Interviewer: A glutamate on an exposed strand stands out at this site on KhpA, an RNA-binding protein from Borreliella burgdorferi: both chains of our antibody Fv reach it.

The target is: MKEYGNEIELIEFIVKSLVDKEDEVKLNVIEGEKSTILELRVSQSDVGKIIGRRGRIARAIRTLLGACAAKTNRRVQLEILD

The starting antibody is: VH: QVQLQESGPGLVKPSETLSLTCTVSGFSVSYYALHWVRQAPGKGLEWLGVIYSDGYTNYNTPFTSRLTISVDTSKNQFSLKLSSVTAADTAVYYCARSATSYFDHWGQGTLVTVSS VL: EIVLTQSPDFQSVTPKEKVTITCRASQSVDENLHWYQQKPDQSPKLLIKHAFILESGIPSRFSGSGSGTDFTLTINSLEAEDAATYYCQQTESETYTFGQGTKLEIK

Predicted structure:
Amino acid sequence: MKEYGNEIELIEFIVKSLVDKEDEVKLNVIEGEKSTILELRVSQSDVGKIIGRRGRIARAIRTLLGACAAKTNRRVQLEILD
Amino acid sequence: QVQLQESGPGLVKPSETLSLTCTVSGFSVSYYALHWVRQAPGKGLEWLGVIYSDGYTNYNTPFTSRLTISVDTSKNQFSLKLSSVTAADTAVYYCARSATSYFDHWGQGTLVTVSS
Amino acid sequence: EIVLTQSPDFQSVTPKEKVTITCRASQSVDENLHWYQQKPDQSPKLLIKHAFILESGIPSRFSGSGSGTDFTLTINSLEAEDAATYYCQQTESETYTFGQGTKLEIK
Repeated sequence: MKEYGNEIELIEFIVKSLVDKEDEVKLNVIEGEKSTILELRVSQSDVGKIIGRRGRIARAIRTLLGACAAKTNRRVQLEILD
Repeated sequence: QVQLQESGPGLVKPSETLSLTCTVSGFSVSYYALHWVRQAPGKGLEWLGVIYSDGYTNYNTPFTSRLTISVDTSKNQFSLKLSSVTAADTAVYYCARSATSYFDHWGQGTLVTVSS
Repeated sequence: EIVLTQSPDFQSVTPKEKVTITCRASQSVDENLHWYQQKPDQSPKLLIKHAFILESGIPSRFSGSGSGTDFTLTINSLEAEDAATYYCQQTESETYTFGQGTKLEIK
């Protein structure tokens, strides 16, 4: 079962809906012993759209990932790169 | 090439206001979170606060009454004002940026000495 | 406030040896713990992000591990250029904090 694959697809869909340069969105999965980091790369001009005012968008995405982690028993964390 | 550079007076008298500017190039202050960090001589790093492009700030607790961080998007700069300084505020002051967490780029730092 | 306590404060080390530096958080920070290197008269440089992810351009002799409250920075074969002060940083809370620093010197 590809449980964190659904998380990847969800985040990719959300991010591509928020940015101007959708084709520059890249998601990299880094697996450690106890957790997974999702590195989200976007164009520099789109970074602010993913962070959102007062960081609200980034926090909302992390909240959704936290809810998915409860379902999958796996810690998944988001980091944004330009 | 991403660069941040601090500037301002190196000497400030006690009780006055310390004022610094960070000038950036290679990115827009509108797209990142912008931080100030200081380091007293021979001591560790102390996070002062952050500003976002919409003017939202969050200051470290000891500084909430004395610290003002502001951003000027037209000049691609952000700044620090620390009021009512004492000798304890003598430090190297760094500006830095982040997207969502860690500081991937730092300025070179500027020493500010508080002395009569 | 989340307090980060590093150990040791200071260590004198021999080149080519393995060095381990620890950082303990007063409450869980998950993997939101990052490591910086600061050489004398220089600004800090990011080494490790999210406890275990090596920053691009950092030598592979550096590694990080841990989650929650206990974290380790390891230098597997110390080189002379690694003499520096090392800081951990947490970004879990809205108020960021740094550890007090660990200074490494070459014997």

Designer: That is Glu79. Numbering runs sequentially along each chain; antibody residues are marked heavy or light, and the rest are KhpA's. Every structure and outcome here is computed, and none is measured.

Interviewer: What happens with heavy Y32S + T100Y?

Designer: Heavy Tyr32 touches Gln44 and Val47 and hydrogen-bonds to Asp82; heavy Thr100 touches Ile80 and hydrogen-bonds to Arg62 and Glu79. Predicted affinity is lower. No reliable pose emerges, but lost contacts or crowding by the new tyrosine could be responsible.

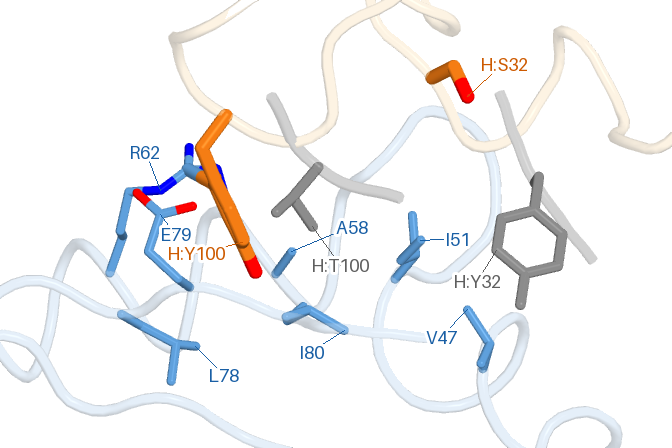
Heavy Y32S + T100Y near Val47, Arg62 and Glu79, with old side chains gray, new ones orange and target residues blue. The close-ups each come from a single predicted structure, whose polar contacts are dashed; the text counts only contacts that most of the models share.

Interviewer: And light D30L + H50R?

Designer: Light Asp30 grazes Arg75 and Gln77, while light His50 rests against Ile37 and hydrogen-bonds to Glu79. The mutant underperforms in silico. Its geometry is uncertain; arginine may be too long here, despite complementing the glutamate's charge.

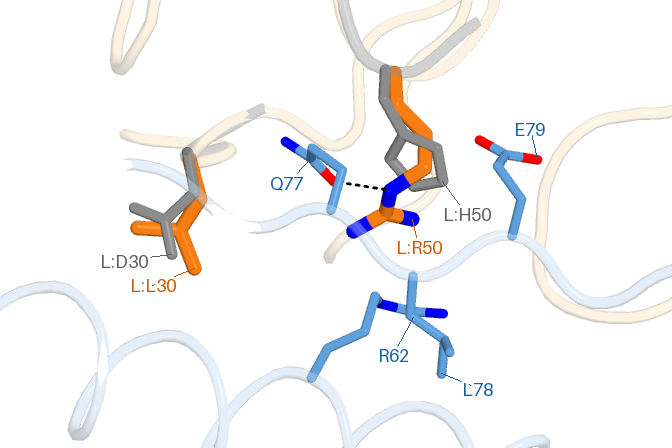
Light D30L + H50R near Gln77 and Glu79, with the old binder overlaid on the new pose.

Interviewer: Heavy A99F + light F52T?

Designer: Heavy Ala99 skims Val47, Ile51 and Ile80; light Phe52 covers Gly32 and Ile37. Predicted affinity is probably lower. The new contacts are unclear, though threonine would offer Ile37 less hydrophobic surface.

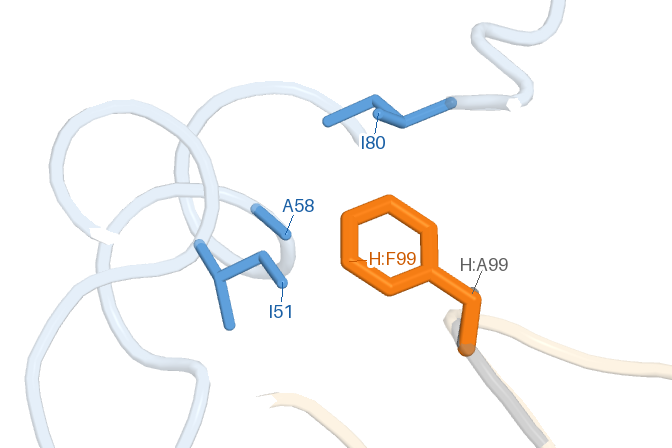
Heavy A99F near Ile51 and Ile80, with the old binder overlaid on the new pose.

Interviewer: How about heavy T100S + light D30L?

Designer: These replace the threonine bonded to Arg62 and Glu79 and the aspartate near Arg75. Predicted affinity is about unchanged. Serine might preserve the hydroxyl's bonds, but no dependable structure confirms it.

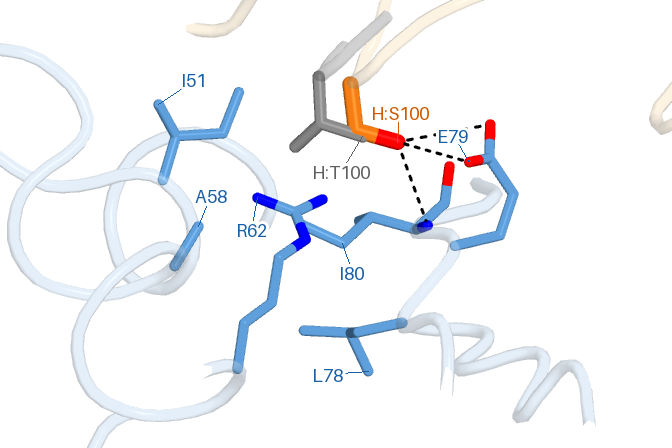
Heavy T100S beside Arg62, Glu79 and Ile80.

Interviewer: Heavy S101H + light D30Q?

Designer: Heavy Ser101 hydrogen-bonds to Glu79, and light Asp30 sits at the interface's edge. This pair underperforms in silico. Its placement is too uncertain to say why.

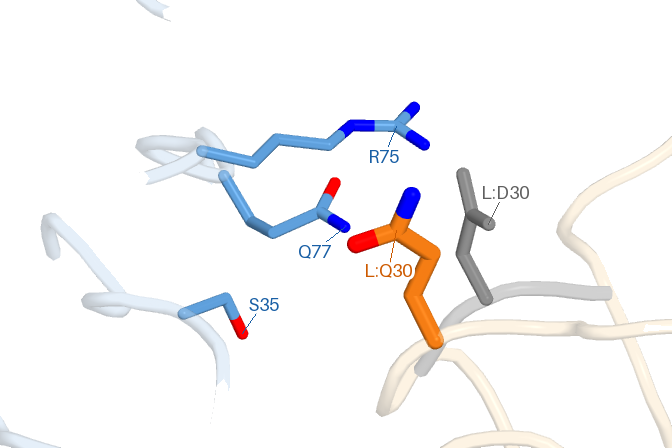
Light D30Q near Ser35, Arg75 and Gln77.

Interviewer: What about heavy G26L + light E31Q?

Designer: Heavy Gly26 brushes Gln44; light Glu31 hydrogen-bonds to Ser35. Predicted affinity is lower. The pose is unresolved, but losing glycine's flexibility or glutamate's charge could matter.

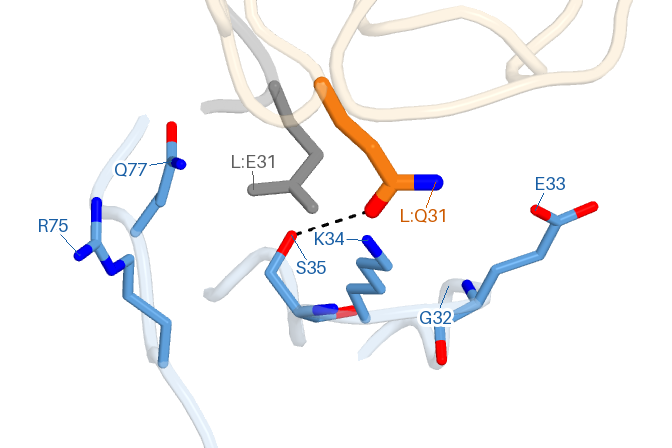
Light E31Q near Lys34, Ser35 and Arg75.

Interviewer: Heavy G26S + Y31T + S101H + light H50L?

Designer: Heavy Tyr31 lies against Gln44 and Ser45, the glycine borders Gln44, and the serine and histidine both bond to Glu79. The mutant roughly matches the start in silico, with no trustworthy contacts to explain that tolerance. The start remains the current lead.

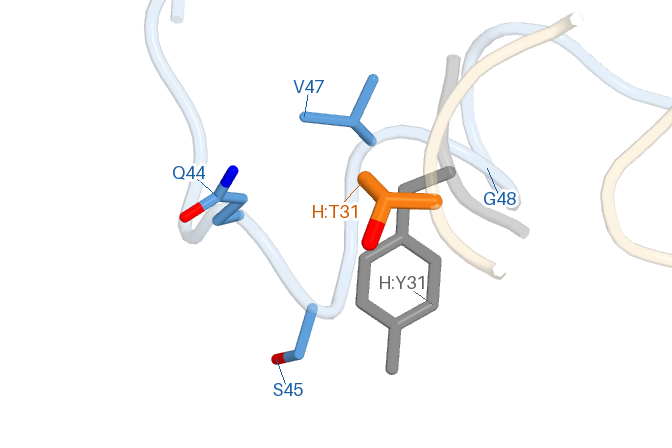
Heavy Y31T beside Gln44 and Ser45.

Interviewer: Heavy N58D + T100V?

Designer: Heavy Asn58 has no lasting target contact; heavy Thr100, in CDR-H3, engages Arg62, Glu79 and Ile80. This mutant outperforms the start in silico and becomes the current lead. Valine gives up the hydrogen bonds but stays against Ile80, which may suit its nonpolar surface. The aspartate makes no steady contact, though its charge could complement this arginine-rich site. Neither change can be credited alone.

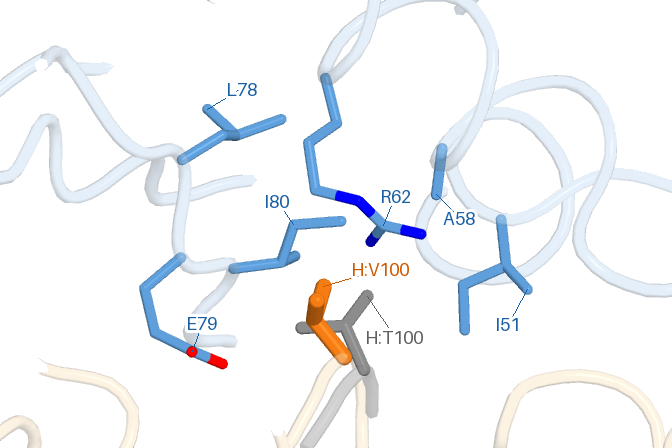
Heavy T100V near Arg62, Glu79 and Ile80.

Interviewer: From there, light D30G + F52W?

Designer: Light Asp30 now forms a salt bridge with Arg75, and light Phe52 still covers Gly32 and Ile37. Predicted affinity is lower. Glycine cannot keep that bridge, a plausible cost, although the arrangement is uncertain.

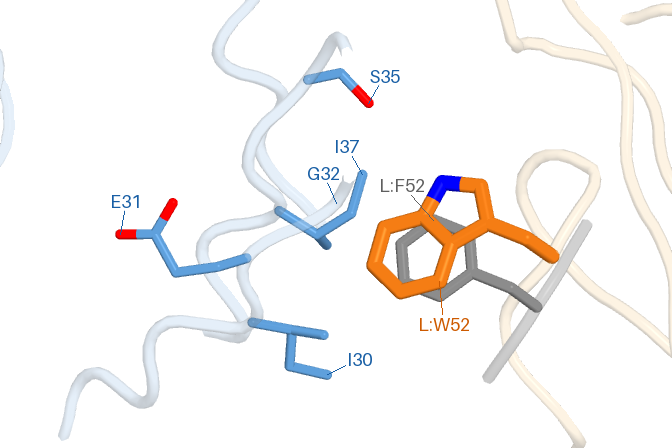
Light F52W near Gly32, Ser35 and Ile37.

Interviewer: And heavy S53N + light F52W?

Designer: Heavy Ser53 has no stable partner; the phenylalanine has Gly32 and Ile37. The result is about level in silico, so neither change is kept. Heavy Asn53 hydrogen-bonds to the Gly48 backbone, and light Trp52 adds a bond to Ser35. Bonds to Gln44, Asp82 and Glu79 disappear elsewhere, perhaps cancelling the gains.

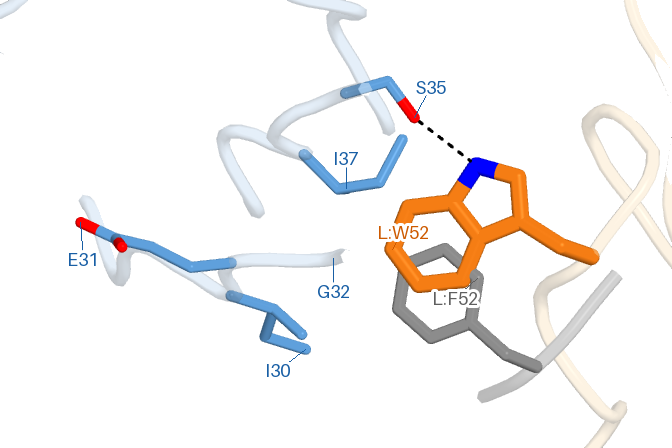
Light F52W beside Ser35 and Ile37.

Interviewer: Heavy Y31N + A33F + D104G + light F52W?

Designer: Heavy Tyr31 meets Gln44 and Ser45, heavy Ala33 just reaches Ile51, heavy Asp104 sits near the similarly charged Asp82, and light Phe52 covers Ile37. The combination underperforms in silico. No clear pose explains it; glycine might loosen CDR-H3 even while relieving repulsion.

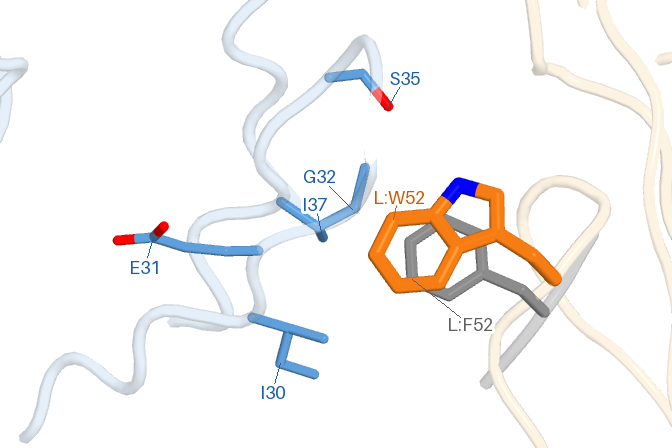
Light F52W near Ile30, Gly32 and Ile37.

Interviewer: Light D30Q + F52N?

Designer: The old residues supply the Arg75 salt bridge and the ring over Gly32 and Ile37. Predicted affinity is far lower. The structure is unsettled, but neutral amides presumably replace neither the charge nor the hydrophobic packing.

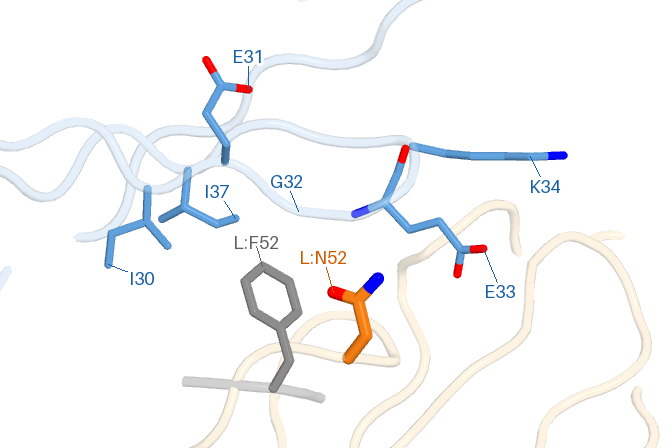
Light F52N beside Gly32 and Ile37.

Interviewer: What does light H50R + F52Q do?

Designer: Both original CDR-L2 residues touch Ile37, and the histidine bonds to Glu79. The mutant underperforms in silico. Without a firm pose, I can only infer that flexible polar chains fit this strand surface less well than rings.

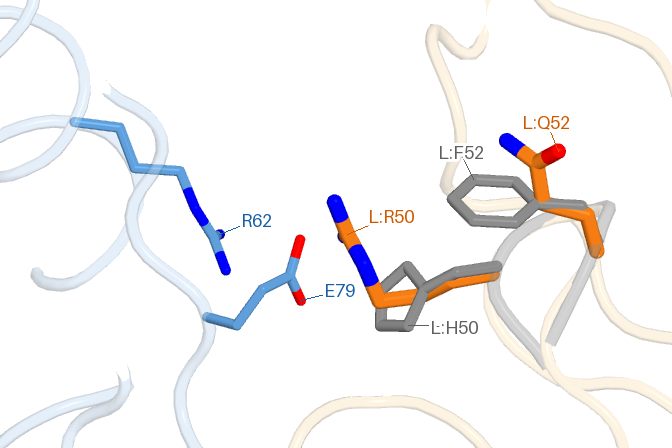
Light H50R + F52Q with Arg62 and Glu79, the old binder overlaid on the new pose.

Interviewer: Heavy V100H + S101Y?

Designer: The valine leans on Ile80, and the serine bonds to Glu79. Predicted affinity comes out lower. Two adjacent rings may crowd the loop, though their positions are uncertain.

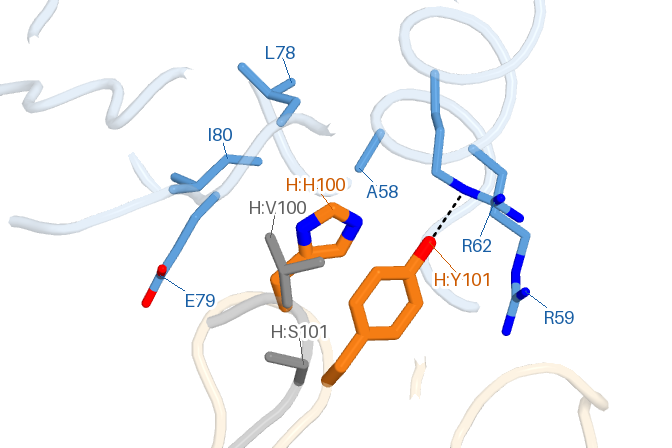
Heavy V100H + S101Y near Arg62, Glu79 and Ile80.

Interviewer: Heavy V100T + light T95P?

Designer: Heavy Val100 contacts Ile80, whereas light Thr95 has no consistent target partner. This underperforms the current lead in silico and yields no reliable pose. Valine may be preferable to threonine, but proline could equally distort CDR-L3.

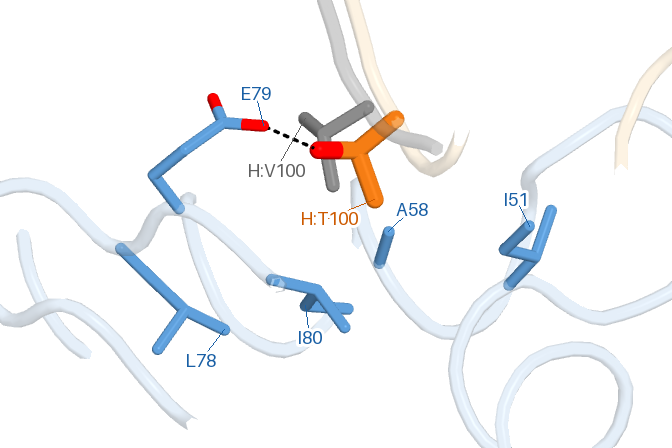
Heavy V100T near Ile51 and Ile80.

Interviewer: Heavy A33F + S53N + S101D + light F52W?

Designer: Beforehand, heavy Ala33 grazes Ile51, heavy Ser53 lacks a partner, heavy Ser101 bonds to Glu79, and light Phe52 covers Gly32 and Ile37. Predicted affinity is far higher, making this the current lead.

The pose shifts. Heavy Phe33 lies against Ile51, Arg54 and Gly55; heavy Asn53 hydrogen-bonds to the backbone of Gly52 and Arg54; heavy Asp101 forms a salt bridge with Arg62; and light Trp52 spans Ser35, Ile37 and Arg75. Heavy Tyr102 gains a bond to Glu79, while heavy Val100 leaves Ile80. Since the asparagine and tryptophan together make little difference on their own, the added ring, the added charge or both probably enable this fit.

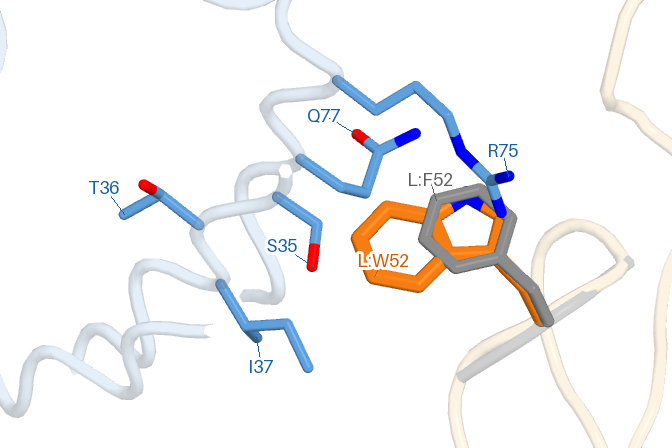
Light F52W near Ser35, Ile37 and Arg75, with the old binder overlaid on the new pose.

Interviewer: Heavy F33L + D54W + Y56Q + light H50L?

Designer: All three heavy residues engage Arg54, the aspartate through a salt bridge; light His50 touches Gln77 and bonds to Glu79. The mutant underperforms by a wide margin in silico. In a shifted pose, heavy Leu33 retains only Ile51, heavy Trp54 and heavy Gln56 meet Arg53, and light Leu50 touches Arg62 and Gln77. Dismantling the contacts around Arg54 and losing hydrogen bonds to Glu79 are the likely costs.

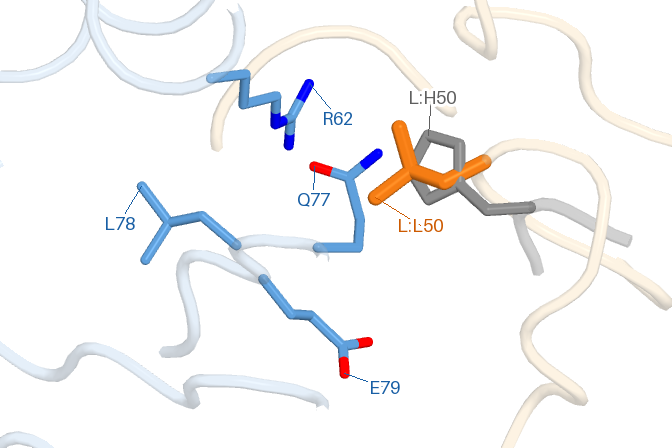
Light H50L near Arg62, Gln77 and Glu79.

Interviewer: Heavy Y52Q + light W52Y?

Designer: Heavy Tyr52 flanks Arg54, and light Trp52 spans Ser35, Ile37 and Arg75. Predicted affinity is lower. Glutamine still reaches Arg54, while the new tyrosine trades Ile37 for Gln77. Reduced aromatic surface may outweigh hydrogen bonds gained elsewhere.

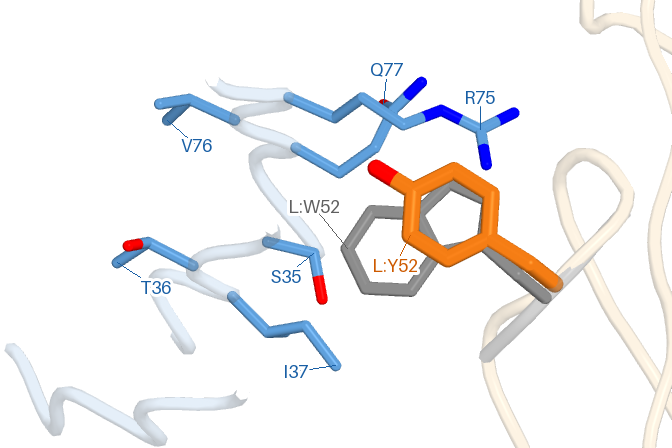
Light W52Y near Ile37, Arg75 and Gln77.

Interviewer: Heavy Y31N + light E94S?

Designer: Heavy Tyr31 now only skims Gln44, Ser45 and Ile51; light Glu94 has no steady contact. The mutant outperforms the current lead in silico and replaces it. Heavy Asn31 settles against Val47, and heavy Tyr32 gains a hydrogen bond to Gln44, so the smaller residue may seat CDR-H1 better. Light Ser94 stays unengaged, but an indirect contribution remains possible.

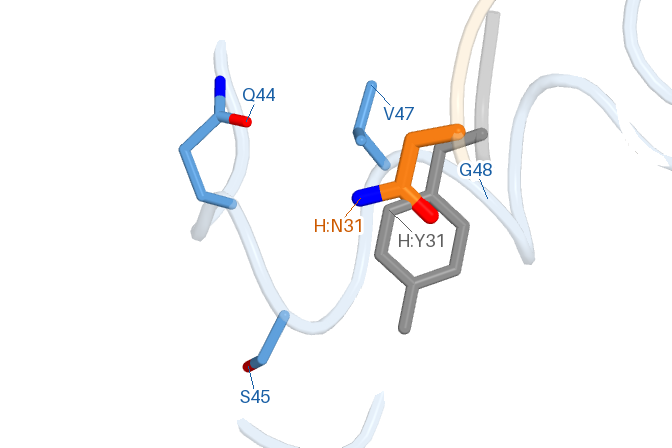
Heavy Y31N near Gln44 and Val47.

Interviewer: Which design is best overall?

Designer: That one, with predicted affinity far higher than the start's and a confidently modelled interface. It carries heavy Y31N + A33F + S53N + N58D + T100V + S101D and light F52W + E94S.

Its sequence is: VH: QVQLQESGPGLVKPSETLSLTCTVSGFSVSNYFLHWVRQAPGKGLEWLGVIYNDGYTDYNTPFTSRLTISVDTSKNQFSLKLSSVTAADTAVYYCARSAVDYFDHWGQGTLVTVSS VL: EIVLTQSPDFQSVTPKEKVTITCRASQSVDENLHWYQQKPDQSPKLLIKHAWILESGIPSRFSGSGSGTDFTLTINSLEAEDAATYYCQQTESSTYTFGQGTKLEIK

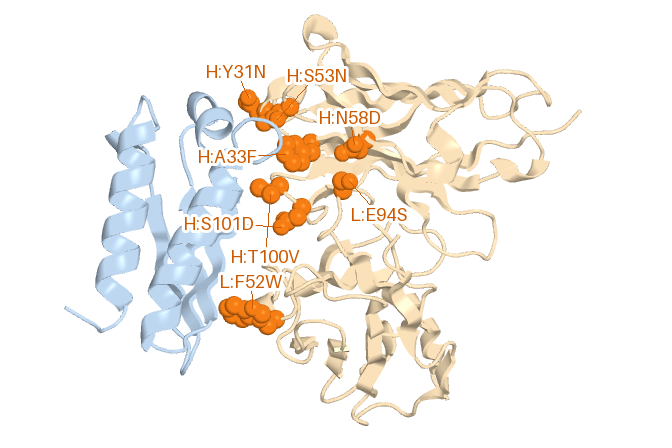
The final complex, with the target pale blue, the binder pale orange and side chains differing from the start as orange spheres.

Interviewer: So what does KhpA want from a binder?

Designer: The predictions favor aromatic rings around Arg54, from heavy Phe33, heavy Tyr52 and heavy Tyr56, with heavy Asn53 bonding to that loop's backbone. They favor matched charges: heavy Asp54 with Arg53 and Arg54, heavy Asp101 with Arg62, and heavy Arg97 with Asp82. Glu79 takes hydrogen bonds from light His50 and heavy Tyr102, Ile37 suits a broad ring at light 52, and Val47 accommodates heavy Asn31 and heavy Tyr32.

They disfavor mutants with small or flexible polar residues at light 52, arginine at light 50, rings at heavy 100, or less packing around Arg54. Because the changes come in combinations, each single-position preference remains an inference.